# Mutating an antibody Fv against a BrnT family toxin

Target, a BrnT family toxin from Pseudomonadota: MRVHFDPAKNERNVRNRGLSFELAAEFDFETALVYVDERRDYGETRYVALGLLDGRLHVLCFTEASDGIRVISFRKANSREVSRYAKVESSR

Starting Fv: VH: QVQLVESGGGVVRPGRSLRLSCAASGFTFSDYAMNWVRQAPGKGLEWVAYISHDGSMKYYRDSVKGRFTISRDDSKNTLYLQMNSLRTEDTAVYYCARAGPEEEEDYLIILGLDVWGLGTTVTVSS VL: DIVMTQSPLSLSVTPGEPASISCRSSQSKLKIPVMGPVDWYLQKPGHSPQLLIYLIVDRASGVPDRFSGSGSGTEYTLKISRVEAEDVGVYYCMQLYQRPWTFGQGTKLEIK

Here is the predicted structure of the unmutated complex.
Amino acid sequence: MRVHFDPAKNERNVRNRGLSFELAAEFDFETALVYVDERRDYGETRYVALGLLDGRLHVLCFTEASDGIRVISFRKANSREVSRYAKVESSR
Amino acid sequence: QVQLVESGGGVVRPGRSLRLSCAASGFTFSDYAMNWVRQAPGKGLEWVAYISHDGSMKYYRDSVKGRFTISRDDSKNTLYLQMNSLRTEDTAVYYCARAGPEEEEDYLIILGLDVWGLGTTVTVSS
Amino acid sequence: DIVMTQSPLSLSVTPGEPASISCRSSQSKLKIPVMGPVDWYLQKPGHSPQLLIYLIVDRASGVPDRFSGSGSGTEYTLKISRVEAEDVGVYYCMQLYQRPWTFGQGTKLEIK
Repeated sequence: MRVHFDPAKNERNVRNRGLSFELAAEFDFETALVYVDERRDYGETRYVALGLLDGRLHVLCFTEASDGIRVISFRKANSREVSRYAKVESSR
Repeated sequence: QVQLVESGGGVVRPGRSLRLSCAASGFTFSDYAMNWVRQAPGKGLEWVAYISHDGSMKYYRDSVKGRFTISRDDSKNTLYLQMNSLRTEDTAVYYCARAGPEEEEDYLIILGLDVWGLGTTVTVSS
Repeated sequence: DIVMTQSPLSLSVTPGEPASISCRSSQSKLKIPVMGPVDWYLQKPGHSPQLLIYLIVDRASGVPDRFSGSGSGTEYTLKISRVEAEDVGVYYCMQLYQRPWTFGQGTKLEIK
């Protein structure tokens, strides 16, 4: 799976969060909770995924590409998101 | 007590219009997204329309786009559904339903349709 | 549109016995199956629908703990550990993955 992104956005994310968008290639989509972000009209379909990277919960916002995804934002999950995911994960 | 009460249903011929109202009480109406859900006689539930808490986003099922308009008046604690060019397949009980507040910071606060009205009946027939 | 397929469509249960209702979502446009937000609703005879479970697992306020939800892949399950007479009605799942939000066909639960 190929990961696409705006290099300038990635540089800011590395600087501010220590998190490269390239790491989205290691994101666990198989156990993620995913939905379409319909809070705004973005002019494109944007997905939100709450899932694991290296055993830690993250939030990945992305669009589809023909050979993978294009990352829009990527961050660690907050405590409320962690709590919600834990309930869903334990139900499996 | 939290309550939703629909009104404005009736019997109309195809091609006519109706306006449904949903009066809200017992909660801060402007904090909540609102929905219309319908149920044809003897059939299942069908989502119809959504309006965000501030009215900035509206969504419709494809079969009603261009014919139905969802709106809200927060000063009157009232949700509306303007139904134009009514068809026989629009015959149903129409429920208004409250969705929980959407917090921009939390992608996982999706609270479902936690309060429903009693419904108002729309019959479209020749 | 995402199609929610419920199974079974009808269920007859002896009081005190468990019941299980499944709901399968059609796939999103993503290449792999993904789990998304799903609610469960009960419509008792002659009444409006009421929320039972939201976000796959969370019980709505006032819902007894004999109701539980789970999900794996595109499969979602509502379980009732011990069916009571007040549980009769039609159960609907609804997906909130993408608008238009869509309900399953309903599962009618009756007491034997």

The site centres on the target strand from Leu33 to Val36, the charged loop from Asp37 to Asp41, and a helix carrying Arg80, Arg84 and Lys87. Heavy-chain CDR3 contacts all three, while the light-chain loops lie mostly against the strands and helix. Numbering runs sequentially along each chain.

All structures and binding outcomes here are computed, and none has been checked by experiment.

## Variant 1: light-chain Gly36 to Ser and Leu96 to Tyr

Light-chain Gly36 grazes target Leu33 and Val34, and light-chain Leu96 grazes target Tyr35. With Ser and Tyr in their places, predicted binding is much weaker, so the starting Fv remains the working design.

The new residues make the same marginal contacts, but heavy-chain Glu104 loses its bonds to target Arg39 and Arg40. Either mutation may disturb the loops indirectly.

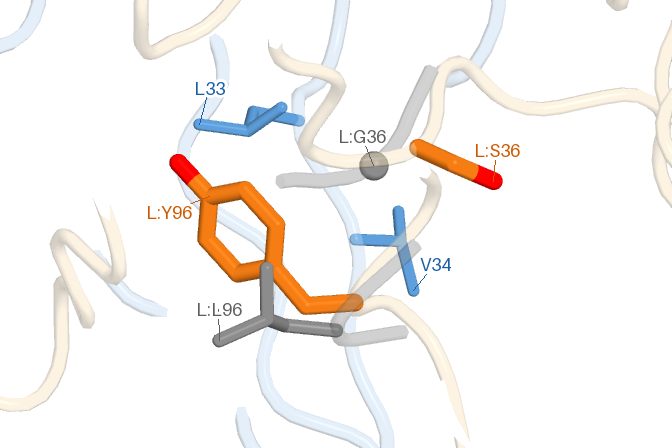
Light-chain Gly36 to Ser and Leu96 to Tyr, with old side chains gray, new ones orange, and target Leu33 and Val34 blue. Dashes in these pictures mark polar contacts in a single prediction; a bond that most other predictions lack is treated as absent in the text.

## Variant 2: heavy-chain Glu102 to Gln, light-chain Tyr97 to Ile

Heavy-chain Glu102 has no lasting target contact, whereas light-chain Tyr97 lies against target Val34, Tyr35, Val36 and Tyr47. Mutating them to Gln and Ile weakens predicted binding, and both mutations are dropped.

Ile97 keeps a backbone hydrogen bond to target Val36 but loses the packing, suggesting that this surface needs a broad ring.

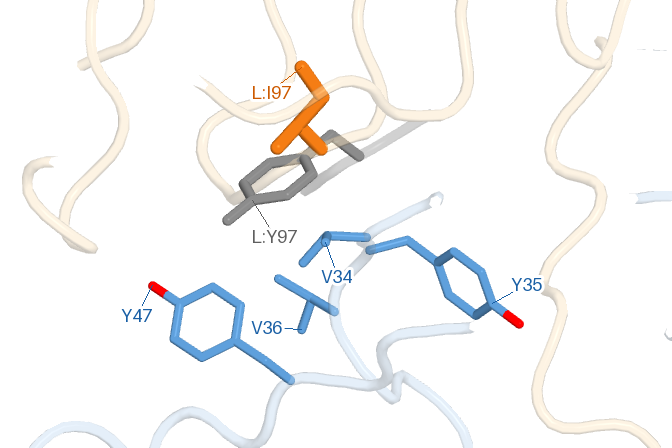
Light-chain Tyr97 to Ile beside target Val34, Tyr35, Val36 and Tyr47.

## Variant 3: heavy-chain Glu102 to Tyr, light-chain Gly36 to Phe

Aromatics replace heavy-chain Glu102, which has no steady target partner, and light-chain Gly36, which skims target Leu33 and Val34. Predicted binding is stronger, and this becomes the working design.

Tyr102 hydrogen-bonds to target Arg40. Phe36 still only skims the strand, but neighbouring light-chain Met35 adds a backbone hydrogen bond to target Ala32. Replacing glycine may steady that loop, though either mutation could be responsible.

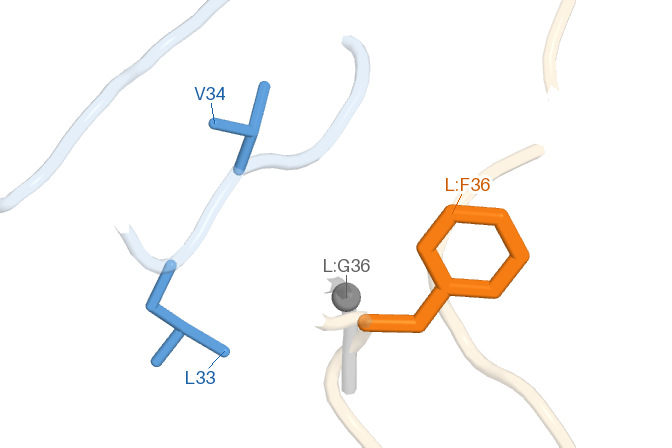
Light-chain Gly36 to Phe near target Leu33 and Val34.

## Variant 4: light-chain Asp58 to Tyr and Leu96 to Ile

Light-chain Asp58 forms salt bridges with target Arg84 and Lys87, and light-chain Leu96 brushes target Tyr35. Tyr and Ile give weaker predicted binding and are not kept.

Tyr58 rests against both basic residues and hydrogen-bonds to the helix backbone, while Ile96 stays marginal. These contacts do not explain the decline.

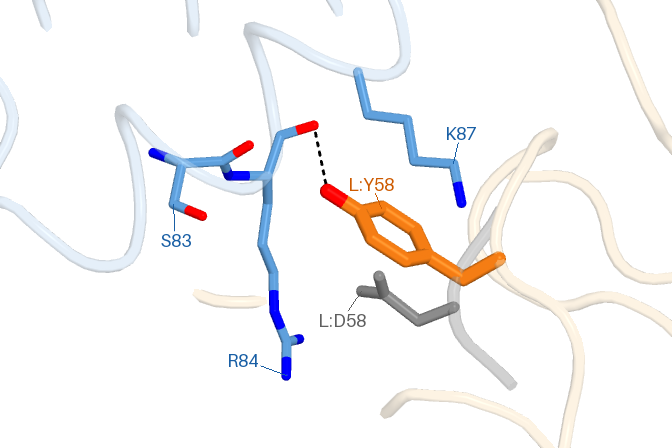
Light-chain Asp58 to Tyr with target Ser83, Arg84 and Lys87.

## Variant 5: heavy-chain Glu104 to Trp, light-chain Met35 to Asp

Heavy-chain Glu104 bonds to target Arg39 and Arg40. Light-chain Met35 pairs its backbone with target Ala32 and Val34 and leans on target Val88 and Arg92. With Trp and Asp, predicted binding is far weaker, and the pair is discarded.

Neither new residue can be placed reliably. Losing a salt bridge or putting charge into a packing position could each be costly.

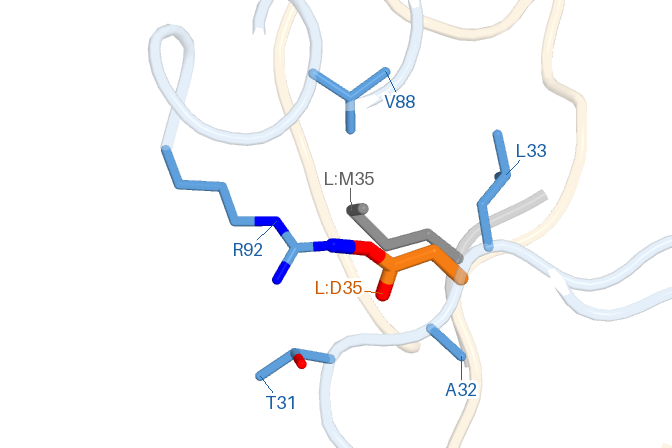
Light-chain Met35 to Asp with target Ala32, Leu33, Val88 and Arg92.

## Variant 6: heavy-chain Leu108 to Pro and Ile109 to Arg

Heavy-chain Leu108 sits against target Leu33, Leu50 and Glu81, while heavy-chain Ile109 just reaches target Arg80 and Arg84. Predicted binding weakens with Pro and Arg, so the working design stands.

Pro108 keeps the leucine contacts, but heavy-chain Tyr107 loses its backbone hydrogen bond to target Tyr35, and Arg109 lands beside target Arg39. Backbone strain and charge repulsion are both plausible causes.

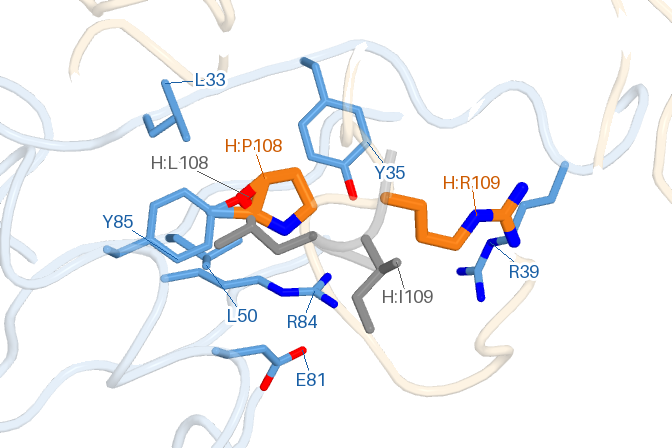
Heavy-chain Leu108 to Pro and Ile109 to Arg with target Leu33, Tyr35, Arg39 and Leu50.

## Variant 7: light-chain Tyr54 to Glu

Light-chain Tyr54, a framework residue, makes only glancing contact with target Arg84. Glu leaves predicted binding about the same and is not adopted.

It does form a salt bridge with that arginine, but the cost of stripping water from the charges may cancel the gain.

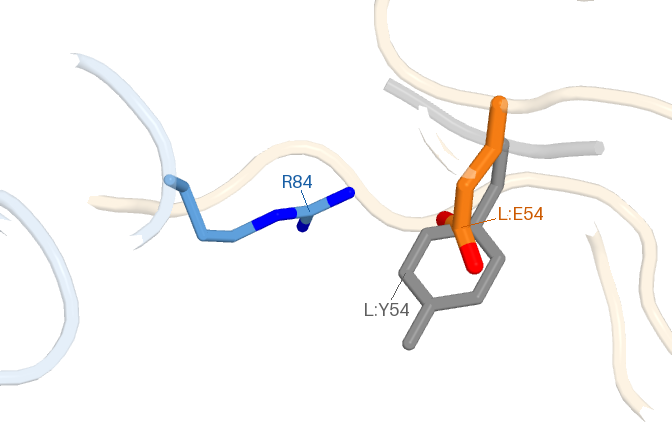
Light-chain Tyr54 to Glu beside target Arg84.

## Variant 8: light-chain Met35 to Gly and Tyr97 to Phe

Light-chain Met35 rests on target Val88 and Arg92, and light-chain Tyr97 covers target Val34 through Val36. Gly and Phe together make predicted binding weaker, and the variant is set aside.

Gly35 retains the backbone bonds but has no side chain to pack. Phe97 keeps its contacts and adds target Tyr47, so the missing methionine looks the likelier cause.

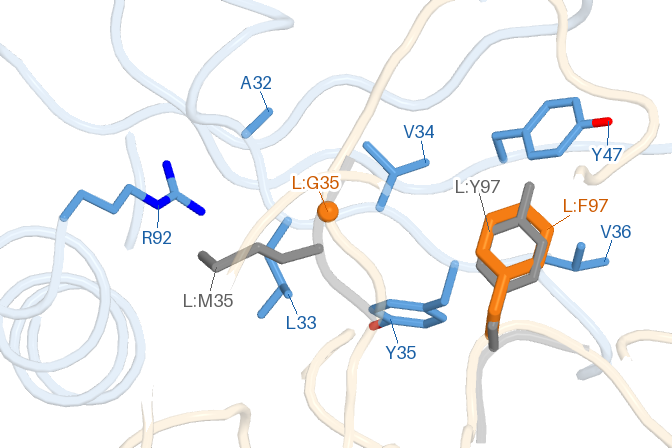
Light-chain Met35 to Gly and Tyr97 to Phe with target Ala32 through Val36, Tyr47 and Arg92.

## Variant 9: light-chain Ile32 to Val and Asp58 to Thr

Val replaces light-chain Ile32, which contacts target Phe29, and Thr replaces light-chain Asp58, the partner of target Arg84 and Lys87. Predicted binding is essentially unchanged, and neither is kept.

Val32 only brushes the ring, and Thr58 gives up the salt bridges, which suggests those bridges contribute little.

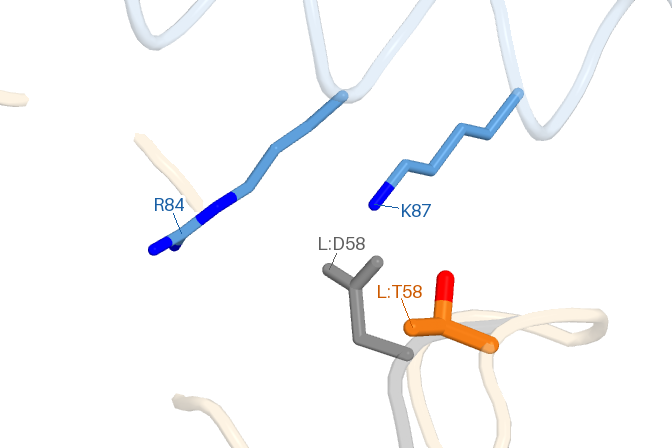
Light-chain Asp58 to Thr near target Arg84 and Lys87.

## Variant 10: heavy-chain Asp106 to Leu, light-chain Lys29 to Arg

Heavy-chain Asp106 pairs with target Arg80, close to the like charge of target Glu81. Light-chain Lys29 grazes target Glu64. Leu and Arg yield weaker predicted binding and are dropped.

Leu106 lies against target Arg80, whose salt bridge passes to heavy-chain Glu105, and Arg29 remains peripheral. An acid at heavy-chain 106 probably suits this basic patch better.

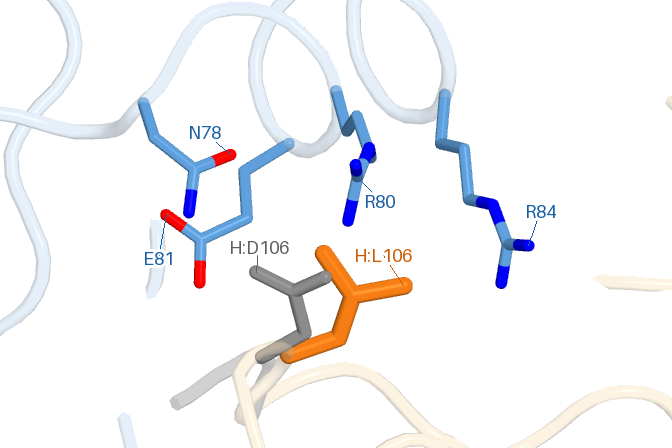
Heavy-chain Asp106 to Leu with target Asn78, Arg80, Glu81 and Arg84.

## Variant 11: light-chain Gln98 to Tyr

Light-chain Gln98 contacts target Val36. Predicted binding is weaker with Tyr, so Gln stays.

The ring also reaches target Thr45 and Tyr47, but light-chain Tyr97 loses its packing against target Val36, and light-chain Arg99 its backbone bond to target Glu38. The extra bulk seems to unsettle its neighbours.

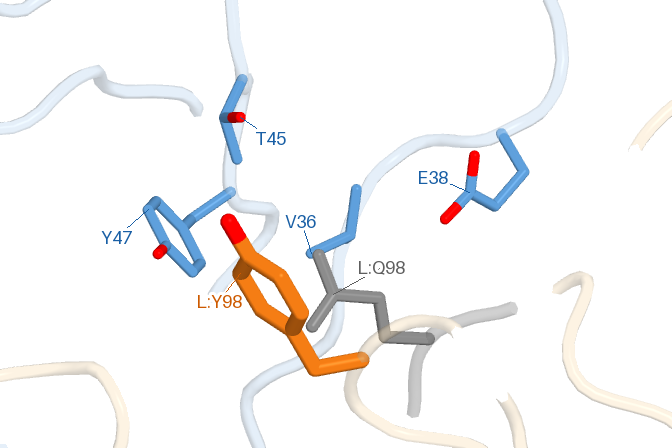
Light-chain Gln98 to Tyr with target Val36, Glu38, Thr45 and Tyr47.

## Variant 12: heavy-chain Met57 to Ile, light-chain Leu55 to Gln

Heavy-chain Met57 lies across target Arg40 and Asp41, and light-chain Leu55 against target Leu33 and Arg84. Ile and Gln weaken predicted binding sharply and are discarded.

Ile57 keeps only target Arg40, while Gln55 hydrogen-bonds to target Arg84 but leaves target Leu33. Lost packing at either position may be the reason.

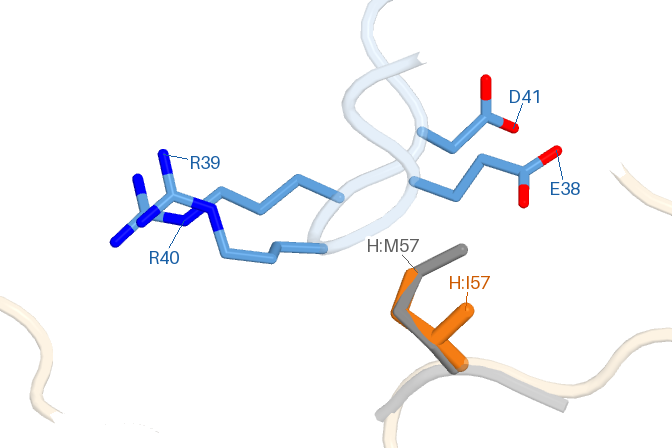
Heavy-chain Met57 to Ile beside target Glu38 through Asp41.

## Variant 13: light-chain Tyr97 to Phe

Light-chain Tyr97, lying along target Val34 through Val36, now loses its hydroxyl with no accompanying mutation. The result is stronger predicted binding, and Phe97 joins the working design.

The ring keeps its strand contacts and adds target Tyr47, so a purely nonpolar aromatic appears to fit better. This also points to light-chain Met35 to Gly as the liability in variant 8.

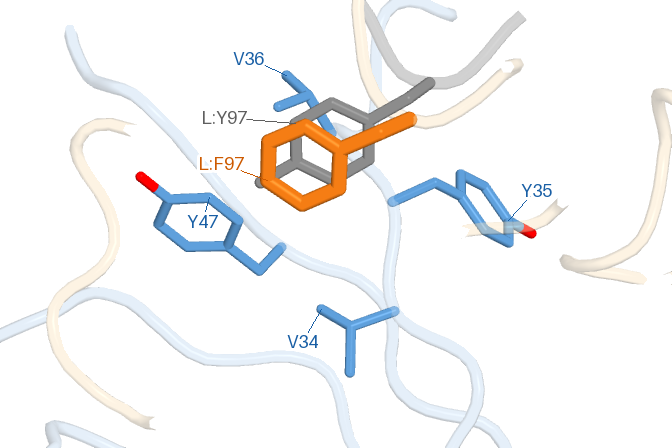
Light-chain Tyr97 to Phe with target Val34, Tyr35, Val36 and Tyr47.

## Variant 14: heavy-chain Glu103 to Gln and Asp114 to Lys

Heavy-chain Glu103 skims target Arg80 and Arg84, and heavy-chain Asp114 has no persistent target contact. Predicted binding hardly moves with Gln and Lys, and neither is carried forward.

Gln103 only grazes target Arg80 and Lys114 stays unengaged. Charge apparently matters little at these positions.

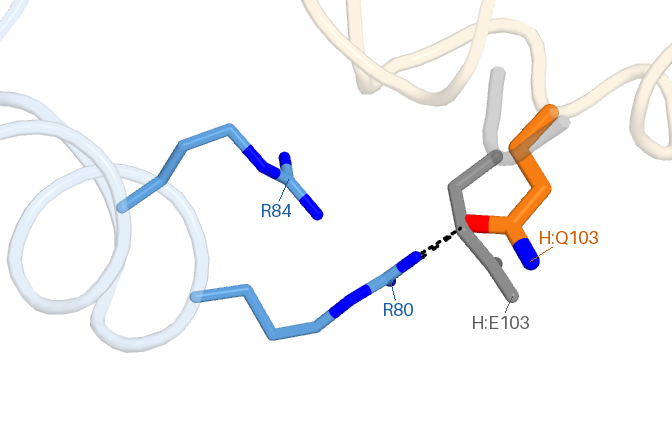
Heavy-chain Glu103 to Gln near target Arg80 and Arg84.

## Variant 15: heavy-chain Glu105 to Thr, light-chain Pro37 to Phe

Heavy-chain Glu105 now has a salt bridge to target Arg80 and a backbone bond to target Arg75. Light-chain Pro37 sits on target Tyr35. With Thr and Phe, predicted binding is much weaker, and both are dropped.

Thr105 loses both bonds, while Phe37 spreads over target Leu33 through Tyr35. The lost acid, a loop less constrained without proline, or both could account for it.

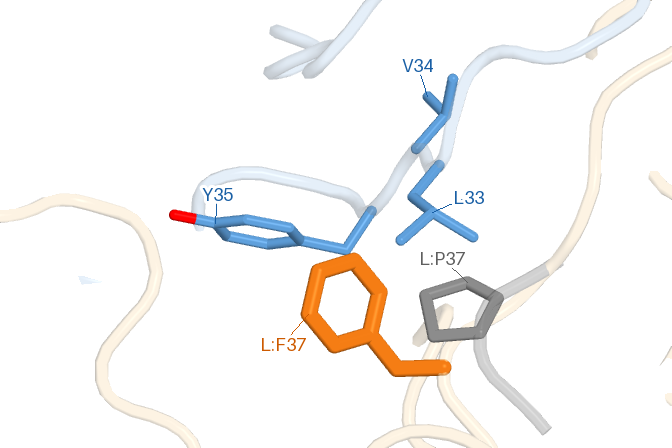
Light-chain Pro37 to Phe with target Leu33, Val34 and Tyr35.

## Variant 16: light-chain Tyr54 to Gln and Arg99 to Ala

Light-chain Tyr54 now has no steady target contact, while light-chain Arg99 forms a salt bridge with target Glu38. Gln and Ala give comparable predicted binding, and the working design is unchanged.

Gln54 remains unengaged. Ala99 preserves a backbone bond to target Glu38, and new contacts to that glutamate from heavy-chain Tyr59 and light-chain Trp101 may compensate for the bridge.

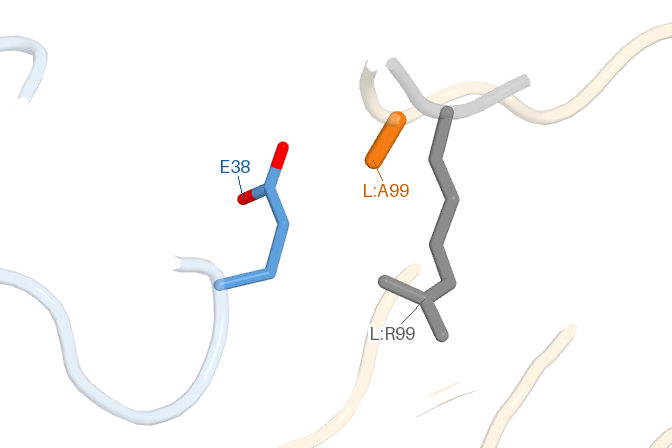
Light-chain Arg99 to Ala beside target Glu38.

## Variant 17: heavy-chain Asp106 to Arg, light-chain Pro37 to Leu

Heavy-chain Asp106 bonds to target Asn78, Arg80 and Arg84, and light-chain Pro37 rests on target Tyr35. Arg and Leu leave predicted binding far weaker and are not kept.

Arg106 makes only a backbone bond to target Asn78, while Leu37 still contacts the tyrosine. Reversing charge beside arginines is a likely cause, though losing proline may contribute.

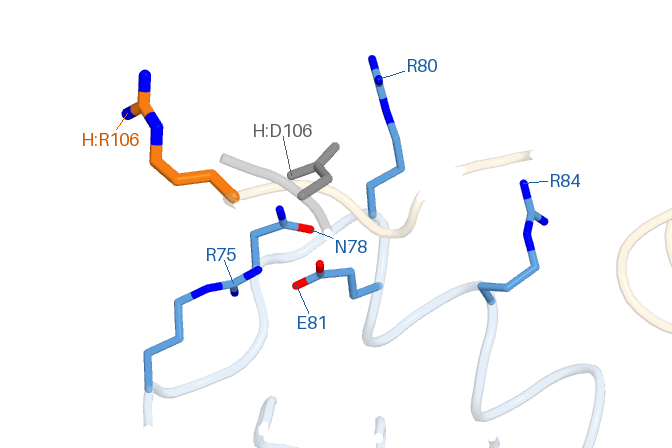
Heavy-chain Asp106 to Arg with target Arg75, Asn78, Arg80, Glu81 and Arg84.

## Variant 18: heavy-chain Pro101 to Phe, light-chain Asp58 to Asn

Heavy-chain Pro101 has no lasting target contact, and light-chain Asp58 now simply rests against target Lys87. Predicted binding strengthens with Phe and Asn, and both are kept.

Asn58 hydrogen-bonds to that lysine, and the pose shifts. Heavy-chain Tyr102 meets target Arg84 and heavy-chain Glu104 bonds to target Asn78, while heavy-chain Tyr59 leaves target Glu38. Phe101 makes no steady contact but may reshape its loop; the two mutations cannot be separated.

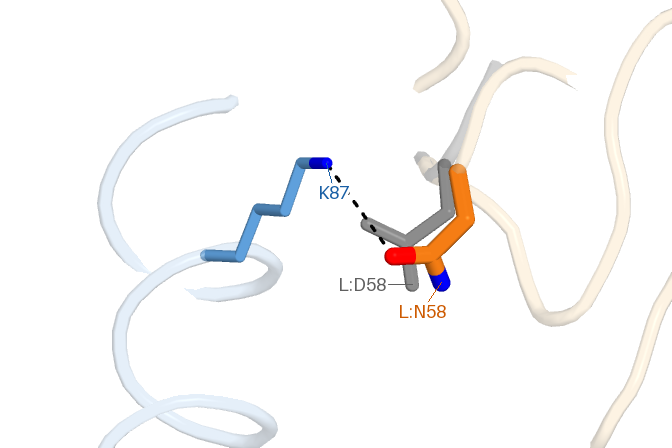
Light-chain Asp58 to Asn beside target Lys87, with the old binder laid onto the new pose.

## The final design

Variant 18 is the best overall, with a confidently modelled interface and much stronger predicted binding than the start. It carries heavy-chain Pro101 to Phe and Glu102 to Tyr, plus light-chain Gly36 to Phe, Asp58 to Asn and Tyr97 to Phe.

Final Fv: VH: QVQLVESGGGVVRPGRSLRLSCAASGFTFSDYAMNWVRQAPGKGLEWVAYISHDGSMKYYRDSVKGRFTISRDDSKNTLYLQMNSLRTEDTAVYYCARAGFYEEEDYLIILGLDVWGLGTTVTVSS VL: DIVMTQSPLSLSVTPGEPASISCRSSQSKLKIPVMFPVDWYLQKPGHSPQLLIYLIVNRASGVPDRFSGSGSGTEYTLKISRVEAEDVGVYYCMQLFQRPWTFGQGTKLEIK

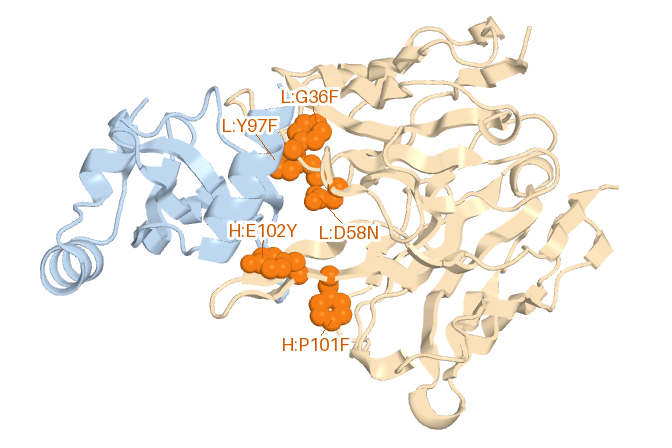
The final complex, with the target pale blue, the binder pale orange and the mutated side chains as orange spheres.

## What this target wants

Along the target strand from Leu33 to Val36, the predictions favor nonpolar packing and backbone pairing. Light-chain Phe97 has the clearest support, being the only gain tested alone. Paired mutations suggest keeping light-chain Met35, Pro37 and Leu55, along with heavy-chain Met57 and Leu108 by the adjoining target loop.

Facing target Arg75 and Arg80, they favor acids at heavy-chain 104 to 106, although exact partners vary with the pose. Salt bridges from light-chain 54, 58 and 99 appear optional, and neutral Asn suits light-chain 58. Aromatics at heavy-chain 101 and 102 and light-chain 36 accompany gains, without individual proof.

The predictions argue against Leu or Arg at heavy-chain 106, a bulky ring at light-chain 98, and removing the ring at light-chain 97. Added contacts alone do not ensure stronger predicted binding, so check what neighbouring residues lose.